# Designing an antibody against a CRM domain protein

The target is a CRM domain-containing protein from Mycoplasmatota, and the sequence used may be one domain of it. The site lies mainly along a helix, with a neighboring strand, loops and another helix at its edges. The binder is an antibody Fv.

Target sequence: MNFTGKQKAKLRSLANERPIMFQVGQNGLTSIVIKNILDNLHKYEVGRITVLKTCPDSFEDIISKLTENGIYVIYKIGKVLLLYKENKELKNRIKLT

Starting antibody: VH: EVKLVESGGGLVKPGGSLKLSCAASGFTFSNNFMSWVRQTPEKRLEWVVSIHPGGLTIYLDSVKGRFTVSRDNARNILYLQMTSLRSEDTAMYFCAREAKIDSGSGYSMDVWGAGTSVTVSS VL: DVLMTQTPLSLPVSLGDQASISCRSSQTLVYSNGNTYLDWFLQKPGQSPKLLIYKVSNRFSGVPDRFSGSGSGTDFTLKISRVEAEDLGVYYCFQSAHDPYTFGGGTKLEIK

The two are predicted to dock like this:
């Protein structure tokens, strides 16, 4: 929902420890990409994607579709989106406090 | 053995509502995407909706706002609440498991139920 | 939407014949990761569809090796090297490379 600067910085630090989850290319943000993102976030809660120049979807459309799937887009740096989705069933959940 | 059993179909008038259920057994339901797929009287297959274990949903545009998919991971039940039903929603509704069969990031509907029939007619 | 066109609509065969079913997509099914998201399903009379082939050519668990899939881009084929009575039914191709997911119209395999 609303994230503080400290929370965003923590999520960025954790996301940077991991490789990019997916590069969104000429096919755009399709259901198969969303399913792979959700599976990754279910396991790790945070991750990054890159939107390639070949992608026909705008960043606005991509962010809207991710938000419809309950994925928080924490920020955009260049072509990279930092994504977050809480999994309350994880034992070692990311603590944002 | 992996099994999916749909129920809740029936005859309903246009504008009516129905709630379909799918009971799952023989696998870890909470780890899988689940789908509803329908087959029209003309035998055309149409993907309707997918739902993530965490409750997130991806709908066919023509049913968005009228159909609501949900899941009860504790009881291993998938639901489809249908409202504002139209004659074009008449179909056999199948519950399907979407599994990641290999490491190649693809998903396939590897287990299907027998289906439940929905007829929307005046 | 991606249109999936199957030919023929009906395929009468004798037992033991080779059968060949075509599926053509209106857009490439090759995804940016190099995978081609084209599946084949068989719906036997009175049954629900069952997965046969995933990602063009991979046989699903328990599917006999007389079934083979091939193709690339927009042009795909399912072959049955020696048709048996249990192979009768309607074959559907399916793509998940583009939203919404779409099925072909079906090909009915029947004994002449």
């Amino acid at each position: 929902m609303n994230f503080t600067g400290k929370q965003k910085a923590k999520l960025r630090s954790l996301a940077n420890e991991r490789p990019i989850m997916f590069q969104v290319g000429q096919n755009g943000l399709t259901s198969i990409v969303i399913k792979n993102i959700l599976d990754n976030l279910h396991k790790y809660e945070v991750g990054r994607i890159t939107v390639l120049k070949t992608c026909p979807d705008s960043f606005e459309d991509i962010i809207s579709k991710l938000t419809e799937n309950g994925i928080y887009v924490i920020y955009k740096i260049g072509k990279v989106l930092l994504l977050y989705k809480e999994n309350k069933e994880l034992k070692n959940r990311i603590k944002l406090t | 053995e992996v099994k999916l059993v749909e129920s809740g179909g029936g005859l309903v008038k246009p504008g009516g509502s129905l709630k379909l259920s799918c009971a799952a057994s023989g696998f870890t339901f909470s780890n899988n995407f689940m789908s509803w797929v329908r087959q029209t009287p003309e035998k055309r297959l149409e993907w309707v909706v997918s739902i993530h274990p965490g409750g997130l949903t991806i709908y066919l545009d023509s049913v968005k706002g009228r159909f609501t998919v949900s899941r009860d991971n504790a009881r291993n039940i998938l639901y489809l609440q249908m409202t504002s039903l139209r004659s074009e929603d008449t179909a056999m509704y199948f519950c399907a498991r979407e599994a990641k069969i290999d490491s190649g990031s693809g998903y396939s509907m590897d287990v299907w139920g027998a289906g439940t029939s929905v007829t929307v007619s005046s | 939407d991606v249109l999936m066109t199957q030919t023929p609509l009906s395929l009468p065969v004798s037992l033991g014949d080779q059968a060949s079913i075509s599926c053509r997509s209106s857009q490439t099914l090759v995804y940016s990761n190099g995978n081609t998201y084209l599946d084949w399903f068989l719906q036997k009379p009175g049954q629900s569809p069952k997965l046969l082939i995933y990602k063009v050519s991979n046989r699903f668990s328990g599917v006999p090796d007389r079934f083979s899939g091939s193709g690339s881009g927009t042009d795909f084929t399912l072959k049955i090297s020696r048709v048996e009575a249990e192979d009768l039914g309607v074959y559907y191709c399916f793509q998940s490379a583009h939203d919404p997911y779409t099925f072909g119209g079906g090909t009915k395999l029947e004994i002449k």

All structures here are computed, and each outcome reflects how a structure prediction model rates the interface, with nothing measured. Numbering is sequential along each chain. Antibody residues are marked heavy-chain or light-chain, and unmarked residues belong to the target. Each variant is built on the running best, initially the starting antibody, and compared with it.

## CDR-H3, CDR-L1 and CDR-H1 along the target helix

What does heavy-chain Ser105Asn do in CDR-H3?

Prediction: The change is predicted to be neutral. The serine hydrogen-bonds to target Asn36 through its backbone, whereas the asparagine rests against Asn36 and Phe22. Trading a hydrogen bond for packing appears to come out even, and the running best stays.

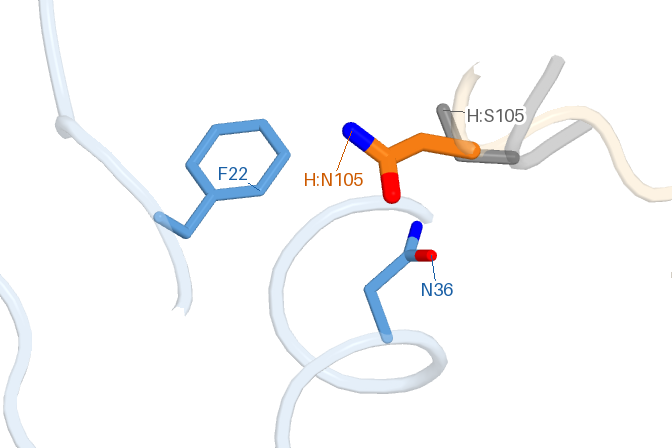
Heavy-chain Ser105Asn beside target Phe22 and Asn36, with the old side chain gray, the new one orange and target residues blue. Dashes in these pictures mark polar contacts in a single prediction; the description keeps to bonds found in a majority of the models.

What happens with heavy-chain Tyr107Phe, in the same loop?

Prediction: The variant scores level with the running best and is not kept. The tyrosine lies against target Lys35 and hydrogen-bonds to Asp39. Phenylalanine lacks the hydroxyl but touches Lys35, Asn36 and Asp39, while light-chain Ser32 gains a hydrogen bond to the Gly25 backbone. The hydroxyl seems dispensable here.

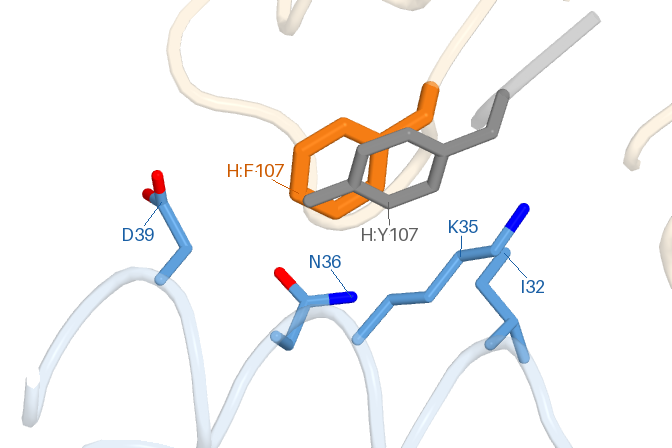
Heavy-chain Tyr107Phe with target Ile32, Lys35, Asn36 and Asp39.

How does light-chain Tyr37Gly fare in CDR-L1?

Prediction: The calculation has no clear preference, so the tyrosine stays. Its ring covers target Ile32, while glycine makes no lasting contact. Light-chain Tyr31 also loses hydrogen bonds to Gly28 and Thr30. New contacts may compensate: the light-chain Val30 backbone bonds to Asn27, and light-chain Ser32 meets Phe22.

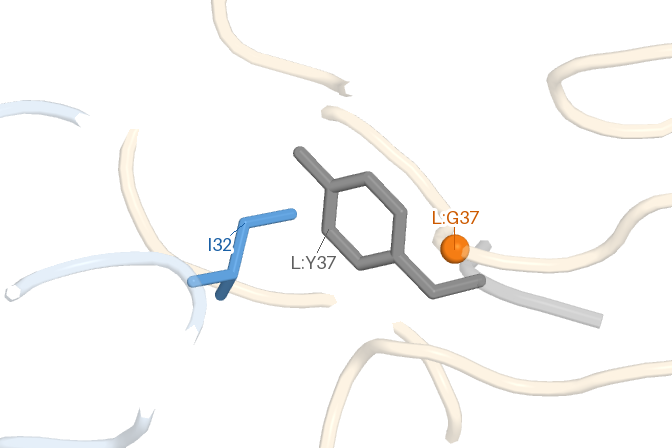
Light-chain Tyr37Gly next to target Ile32.

What follows from pairing heavy-chain Phe33Thr with light-chain Ser32Gly?

Prediction: The pair is expected to reduce affinity and is dropped. The CDR-H1 phenylalanine lies against target Lys35, and the CDR-L1 serine touches Gly25 and bonds to Asn27 through its backbone. The model cannot place the variant reliably. Lost ring packing or a looser loop could be responsible.

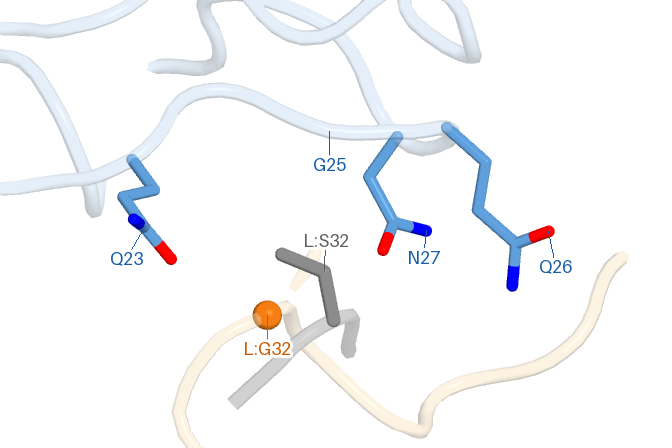
Light-chain Ser32Gly, laid onto the earlier design's pose, with target Gln23, Gly25, Gln26 and Asn27.

## CDR-H2 and the target surface around Ile34

What is the effect of heavy-chain His52Phe?

Prediction: This change is predicted to be beneficial, and the variant becomes the running best. The histidine touches target Leu38 and His42 and hydrogen-bonds to the Leu38 backbone. With phenylalanine the antibody shifts, and the ring settles against Ser31, Ile34 and Lys35. A nonpolar ring plausibly suits the isoleucine and the hydrocarbon stem of the lysine.

The shift reaches other residues too. Heavy-chain Lys100 gains a salt bridge to Asp39, though it also nears the like charge of Lys43. Heavy-chain Leu56 leaves Leu38, and heavy-chain Ile58 leaves Lys35.

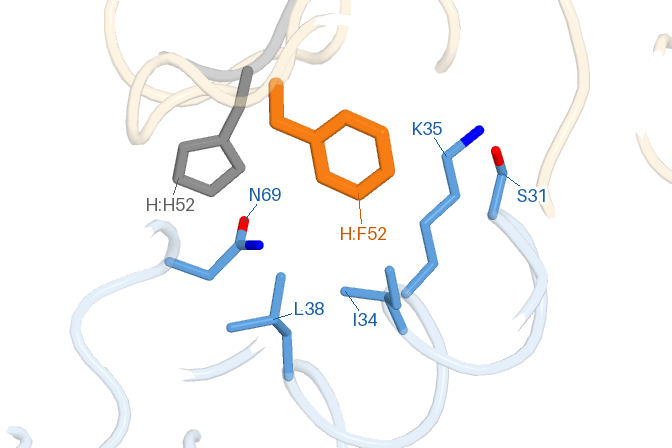
Heavy-chain His52Phe, with the old binder laid onto the new pose, among target Ser31, Ile34, Lys35, Leu38 and Asn69.

What about heavy-chain Phe52Tyr together with light-chain Tyr37His?

Prediction: The variant scores below the running best and is set aside. The first change adds a hydroxyl to the ring beside target Ile34. The second replaces a tyrosine that now both covers Ile32 and hydrogen-bonds to Asn36. No dependable arrangement emerges, and either change could be the cause.

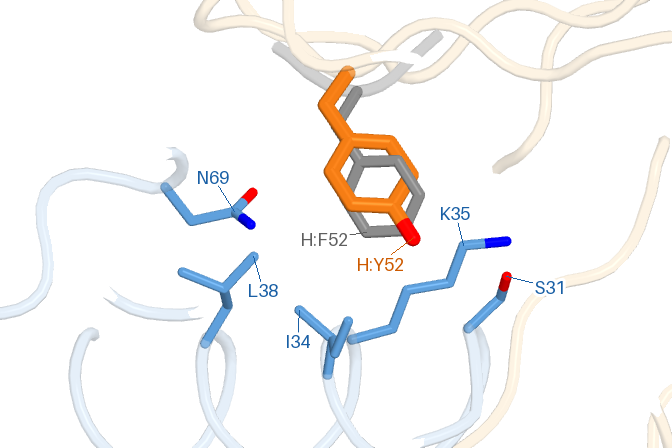
Heavy-chain Phe52Tyr, laid onto the earlier design's pose, with target Ser31, Ile34, Lys35, Leu38 and Asn69.

How do heavy-chain Phe52Val and light-chain Tyr101Glu behave together?

Prediction: By the model, this variant is far less likely to bind, and it is discarded. Both original rings touch target Ser31, and the CDR-L3 tyrosine hydrogen-bonds to Lys35. Glutamate could in principle pair with that lysine, but the variant finds no settled position. Removing two rings may leave too little packing against the helix.

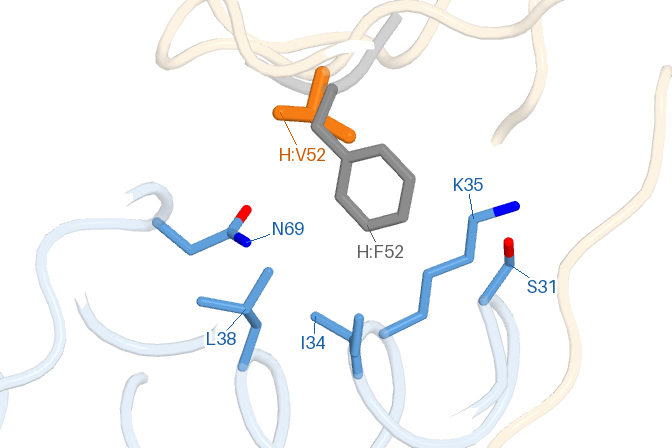
Heavy-chain Phe52Val, laid onto the earlier design's pose, with target Ser31, Ile34, Lys35, Leu38 and Asn69.

What results from heavy-chain Leu56Gln plus heavy-chain Tyr107Ser?

Prediction: The calculation strongly disfavors the pair, so the running best stands. The leucine rests against target Glu68 and Asn69, and the tyrosine against Ile32 and Lys35. Both replacements are polar, and serine is much smaller. The variant's placement is uncertain, perhaps because nonpolar contact is lost in two places.

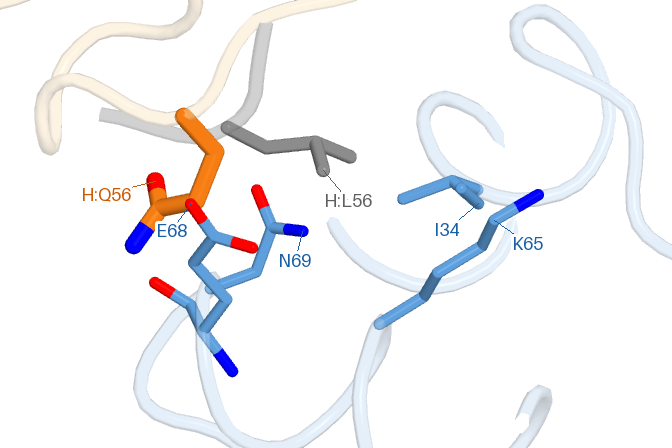
Heavy-chain Leu56Gln, laid onto the earlier design's pose, with target Ile34, Lys65, Glu68 and Asn69.

What does heavy-chain Gly54Asn do on its own?

Prediction: It is predicted to be strongly deleterious and is not kept. The glycine only grazes target Glu68, yet with asparagine the model reaches no reliable complex. So light a contact does not explain the result. The CDR-H2 turn may need glycine's backbone freedom, or may lack room for a side chain.

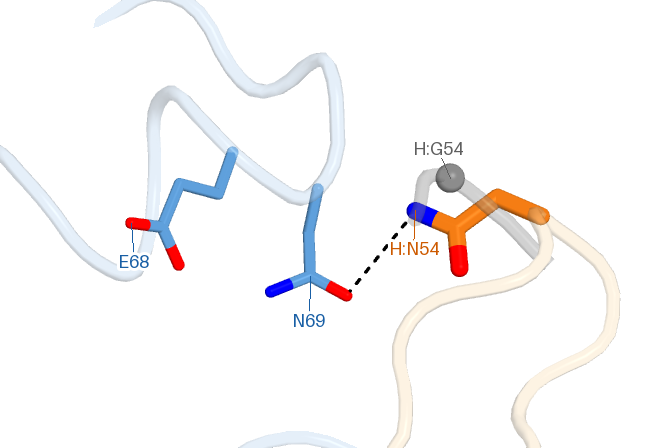
Heavy-chain Gly54Asn near target Glu68 and Asn69.

## The light-chain loops near target Thr30 and Ser31

How does light-chain Ser32Thr fare alongside light-chain Asp99Gly?

Prediction: A large drop in affinity is expected, and neither change is kept. The serine merely brushes target Phe22 and Gln23. The CDR-L3 aspartate touches Thr30 and hydrogen-bonds to both the backbone and side chain of Ser31. The variant cannot be placed with confidence. The aspartate has more contacts to lose, but its effect is not isolated.

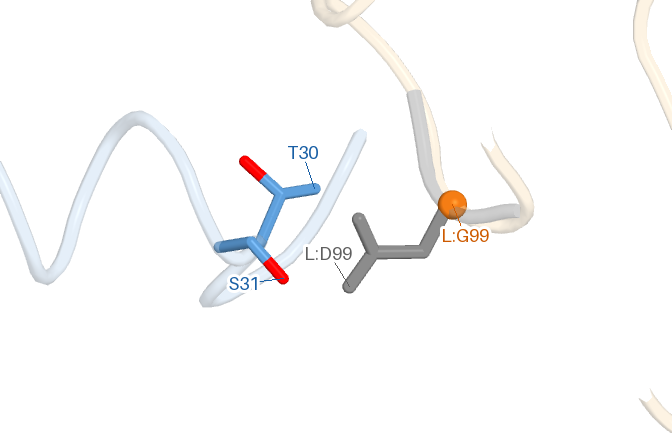
Light-chain Asp99Gly, laid onto the earlier design's pose, with target Thr30 and Ser31.

And light-chain Tyr37Leu with light-chain Asp99Thr?

Prediction: This variant scores far below the running best, which is retained. Leucine cannot make the tyrosine's hydrogen bond to target Asn36, and threonine lacks the carboxylate that meets Ser31. No trustworthy complex is modelled. Ser31 lies at the start of the helix, where exposed backbone NH groups typically welcome a negative charge, so aspartate may be hard to replace.

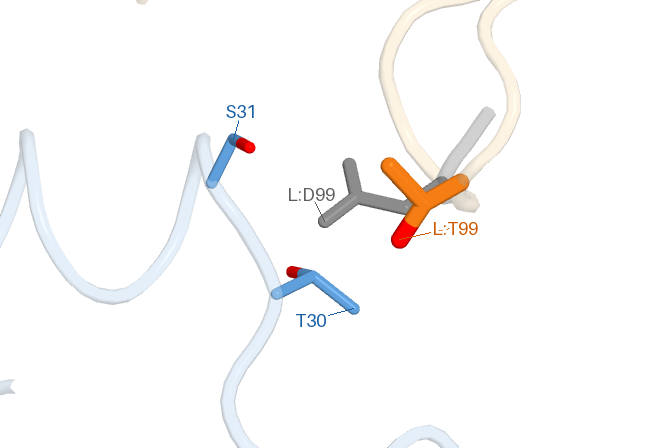
Light-chain Asp99Thr, laid onto the earlier design's pose, with target Thr30 and Ser31.

## Both chains around the helix and its flanks

What comes of heavy-chain Leu56Met with light-chain His98Lys?

Prediction: The pair is expected to enhance affinity, and both changes enter the running best. Where leucine touches target Glu68 and Asn69, methionine reaches Ile34, Lys65 and Glu68. Its longer, flexible side chain may fit better between the helices. In CDR-L3, histidine skims Asn27, and lysine skims Asn27 and Thr30. The methionine's contacts change more, but the credit cannot be divided.

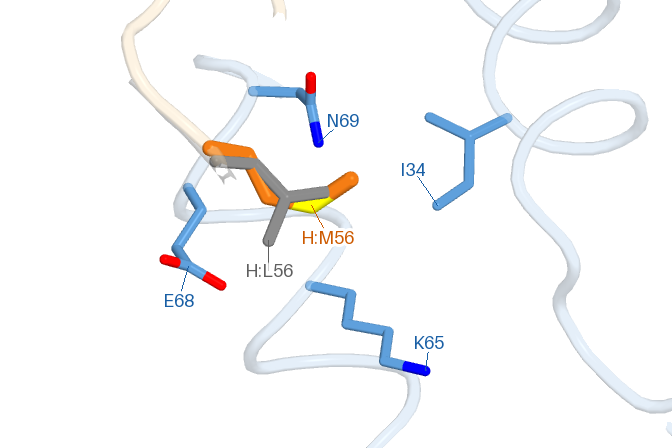
Heavy-chain Leu56Met with target Ile34, Lys65, Glu68 and Asn69.

What do light-chain Tyr31Arg and light-chain Asp99Glu do together?

Prediction: They are strongly disfavored by the calculation and are dropped. The tyrosine hydrogen-bonds to target Thr30 and lies against Ile32 and Val33, while the aspartate holds Ser31. The variant has no well-defined position. Arginine may sit poorly by that nonpolar patch, or glutamate may keep the charge but overshoot the hydrogen bonds.

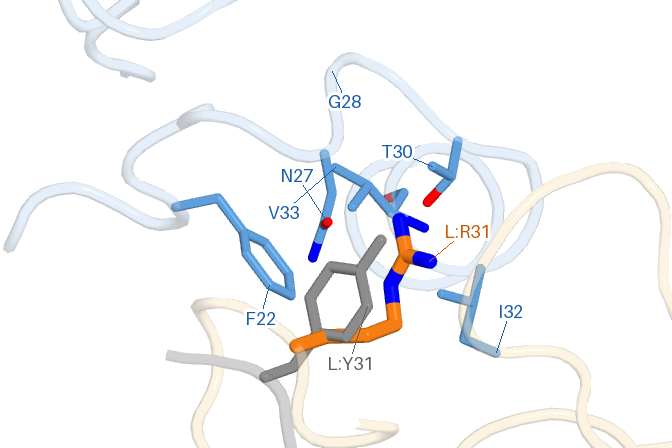
Light-chain Tyr31Arg, laid onto the earlier design's pose, with target Phe22, Asn27, Gly28, Thr30, Ile32 and Val33.

What is the effect of heavy-chain Phe33Asp in CDR-H1?

Prediction: The model makes binding much less likely, so phenylalanine stays. Its ring lies against target Lys35 and Leu38, and with aspartate no reliable arrangement is found. Despite the nearby lysine, this position seems to need nonpolar bulk, which also fits the earlier variant with threonine here.

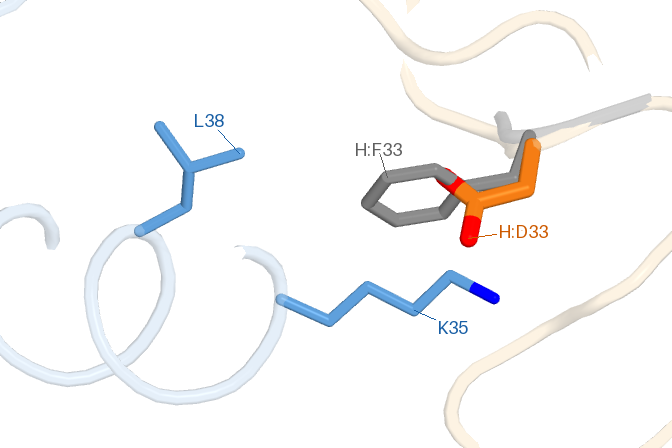
Heavy-chain Phe33Asp, laid onto the earlier design's pose, with target Lys35 and Leu38.

How do light-chain Ala97Ile and light-chain Tyr101Trp fare in CDR-L3?

Prediction: Together they are predicted to be neutral and are not carried forward. The alanine lightly touches target Thr30 and Ile32, whereas the isoleucine bonds to Thr30 through its backbone. Tryptophan keeps the tyrosine's contact with Ser31 but loses its hydrogen bond to Lys35. Light-chain Gln27 and light-chain Ser32 gain hydrogen bonds to Asn27 and Gln23, respectively, while light-chain Tyr31 lets go of Thr30 and Ile32. Gains and losses appear to cancel.

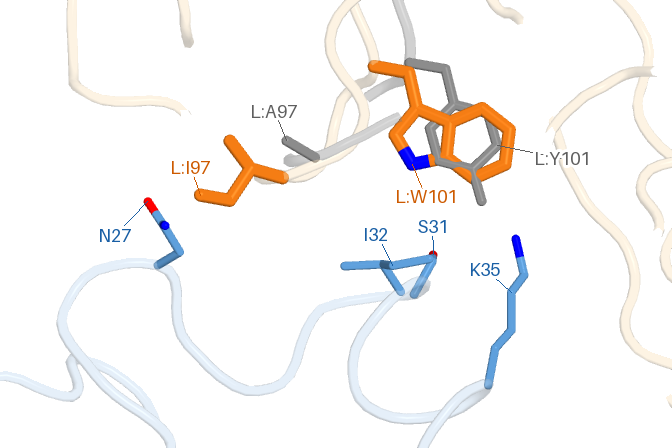
Light-chain Tyr101Trp and Ala97Ile with target Asn27, Ser31, Ile32 and Lys35.

What happens when heavy-chain Phe52Ile joins heavy-chain Glu98Pro?

Prediction: The variant scores well below the running best and is discarded. Isoleucine replaces the flat ring against target Ser31, Ile34 and Lys35. Proline removes a salt bridge to Lys35 and may distort CDR-H3. The model cannot settle on a complex, and either change might account for that.

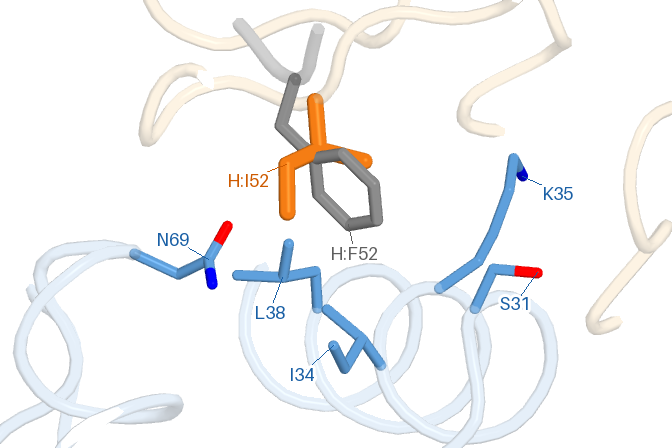
Heavy-chain Phe52Ile with target Ser31, Ile34, Lys35, Leu38 and Asn69.

What results from light-chain Tyr31Asn with light-chain Ser96Ile?

Prediction: The calculation favors this pair, and it becomes the running best. Asparagine gives up the tyrosine's contacts with target Thr30, Ile32 and Val33 and only brushes Phe22. In CDR-L3, isoleucine nestles against Ile32, which serine hardly reaches. Light-chain Ser32 gains a hydrogen bond to the Gln23 backbone and light-chain Asp99 adds packing against Ser31, while heavy-chain Ser105 loses its bond to Asn36. The isoleucine may take over the covering of Ile32, though neither change is tested alone.

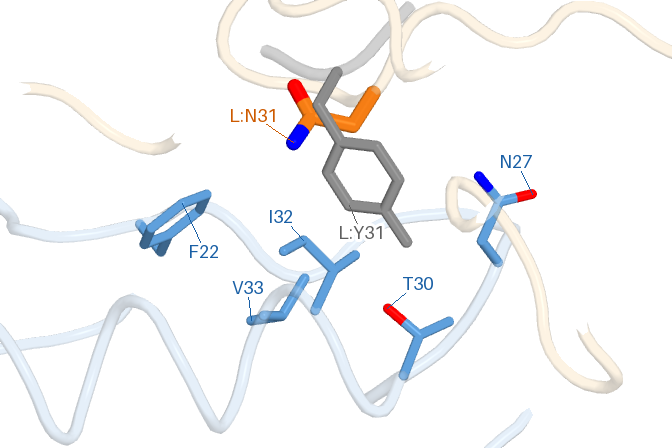
Light-chain Tyr31Asn with target Phe22, Asn27, Thr30, Ile32 and Val33.

## The whole interface

The best design overall carries heavy-chain His52Phe and Leu56Met, plus light-chain Tyr31Asn, Ser96Ile and His98Lys. It scores far above the starting antibody, and its interface is modelled with confidence.

Final antibody: VH: EVKLVESGGGLVKPGGSLKLSCAASGFTFSNNFMSWVRQTPEKRLEWVVSIFPGGMTIYLDSVKGRFTVSRDNARNILYLQMTSLRSEDTAMYFCAREAKIDSGSGYSMDVWGAGTSVTVSS VL: DVLMTQTPLSLPVSLGDQASISCRSSQTLVNSNGNTYLDWFLQKPGQSPKLLIYKVSNRFSGVPDRFSGSGSGTDFTLKISRVEAEDLGVYYCFQIAKDPYTFGGGTKLEIK

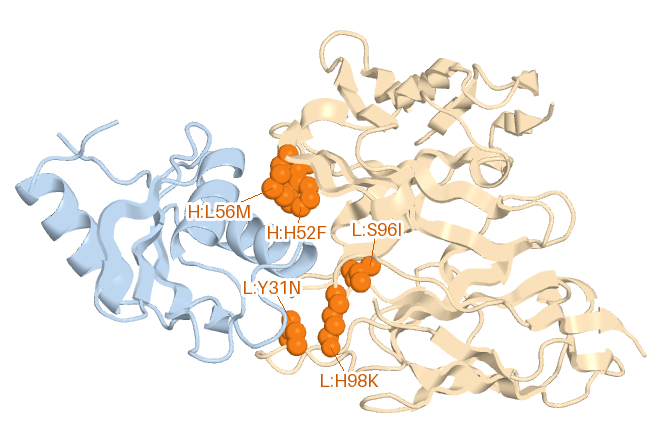
The final complex, with the target pale blue, the antibody pale orange and side chains that differ from the start as orange spheres.

## What this target wants from a binder

The predictions favor nonpolar packing along the helix from target Ser31 to Leu38. Phenylalanine at heavy-chain 52, against Ile34 and Lys35, has the clearest support. The calculation also prefers phenylalanine at heavy-chain 33 and accepts either tyrosine or phenylalanine at heavy-chain 107. Methionine at heavy-chain 56, by Ile34, and isoleucine at light-chain 96, by Ile32, each belong to a favored pair.

The favored design also matches the helix's polar groups. Heavy-chain Glu98 and light-chain Tyr101 meet Lys35, heavy-chain Lys100 pairs with Asp39, light-chain Tyr37 bonds to Asn36, and light-chain Asp99 holds Ser31. The model is more tolerant at heavy-chain 105 and light-chain 97.

The predictions argue against aspartate at heavy-chain 33 and against asparagine in place of heavy-chain Gly54. They also caution against replacing heavy-chain Phe52 or light-chain Asp99, even with similar side chains. Every variant that does so scores lower, although each carries a second change.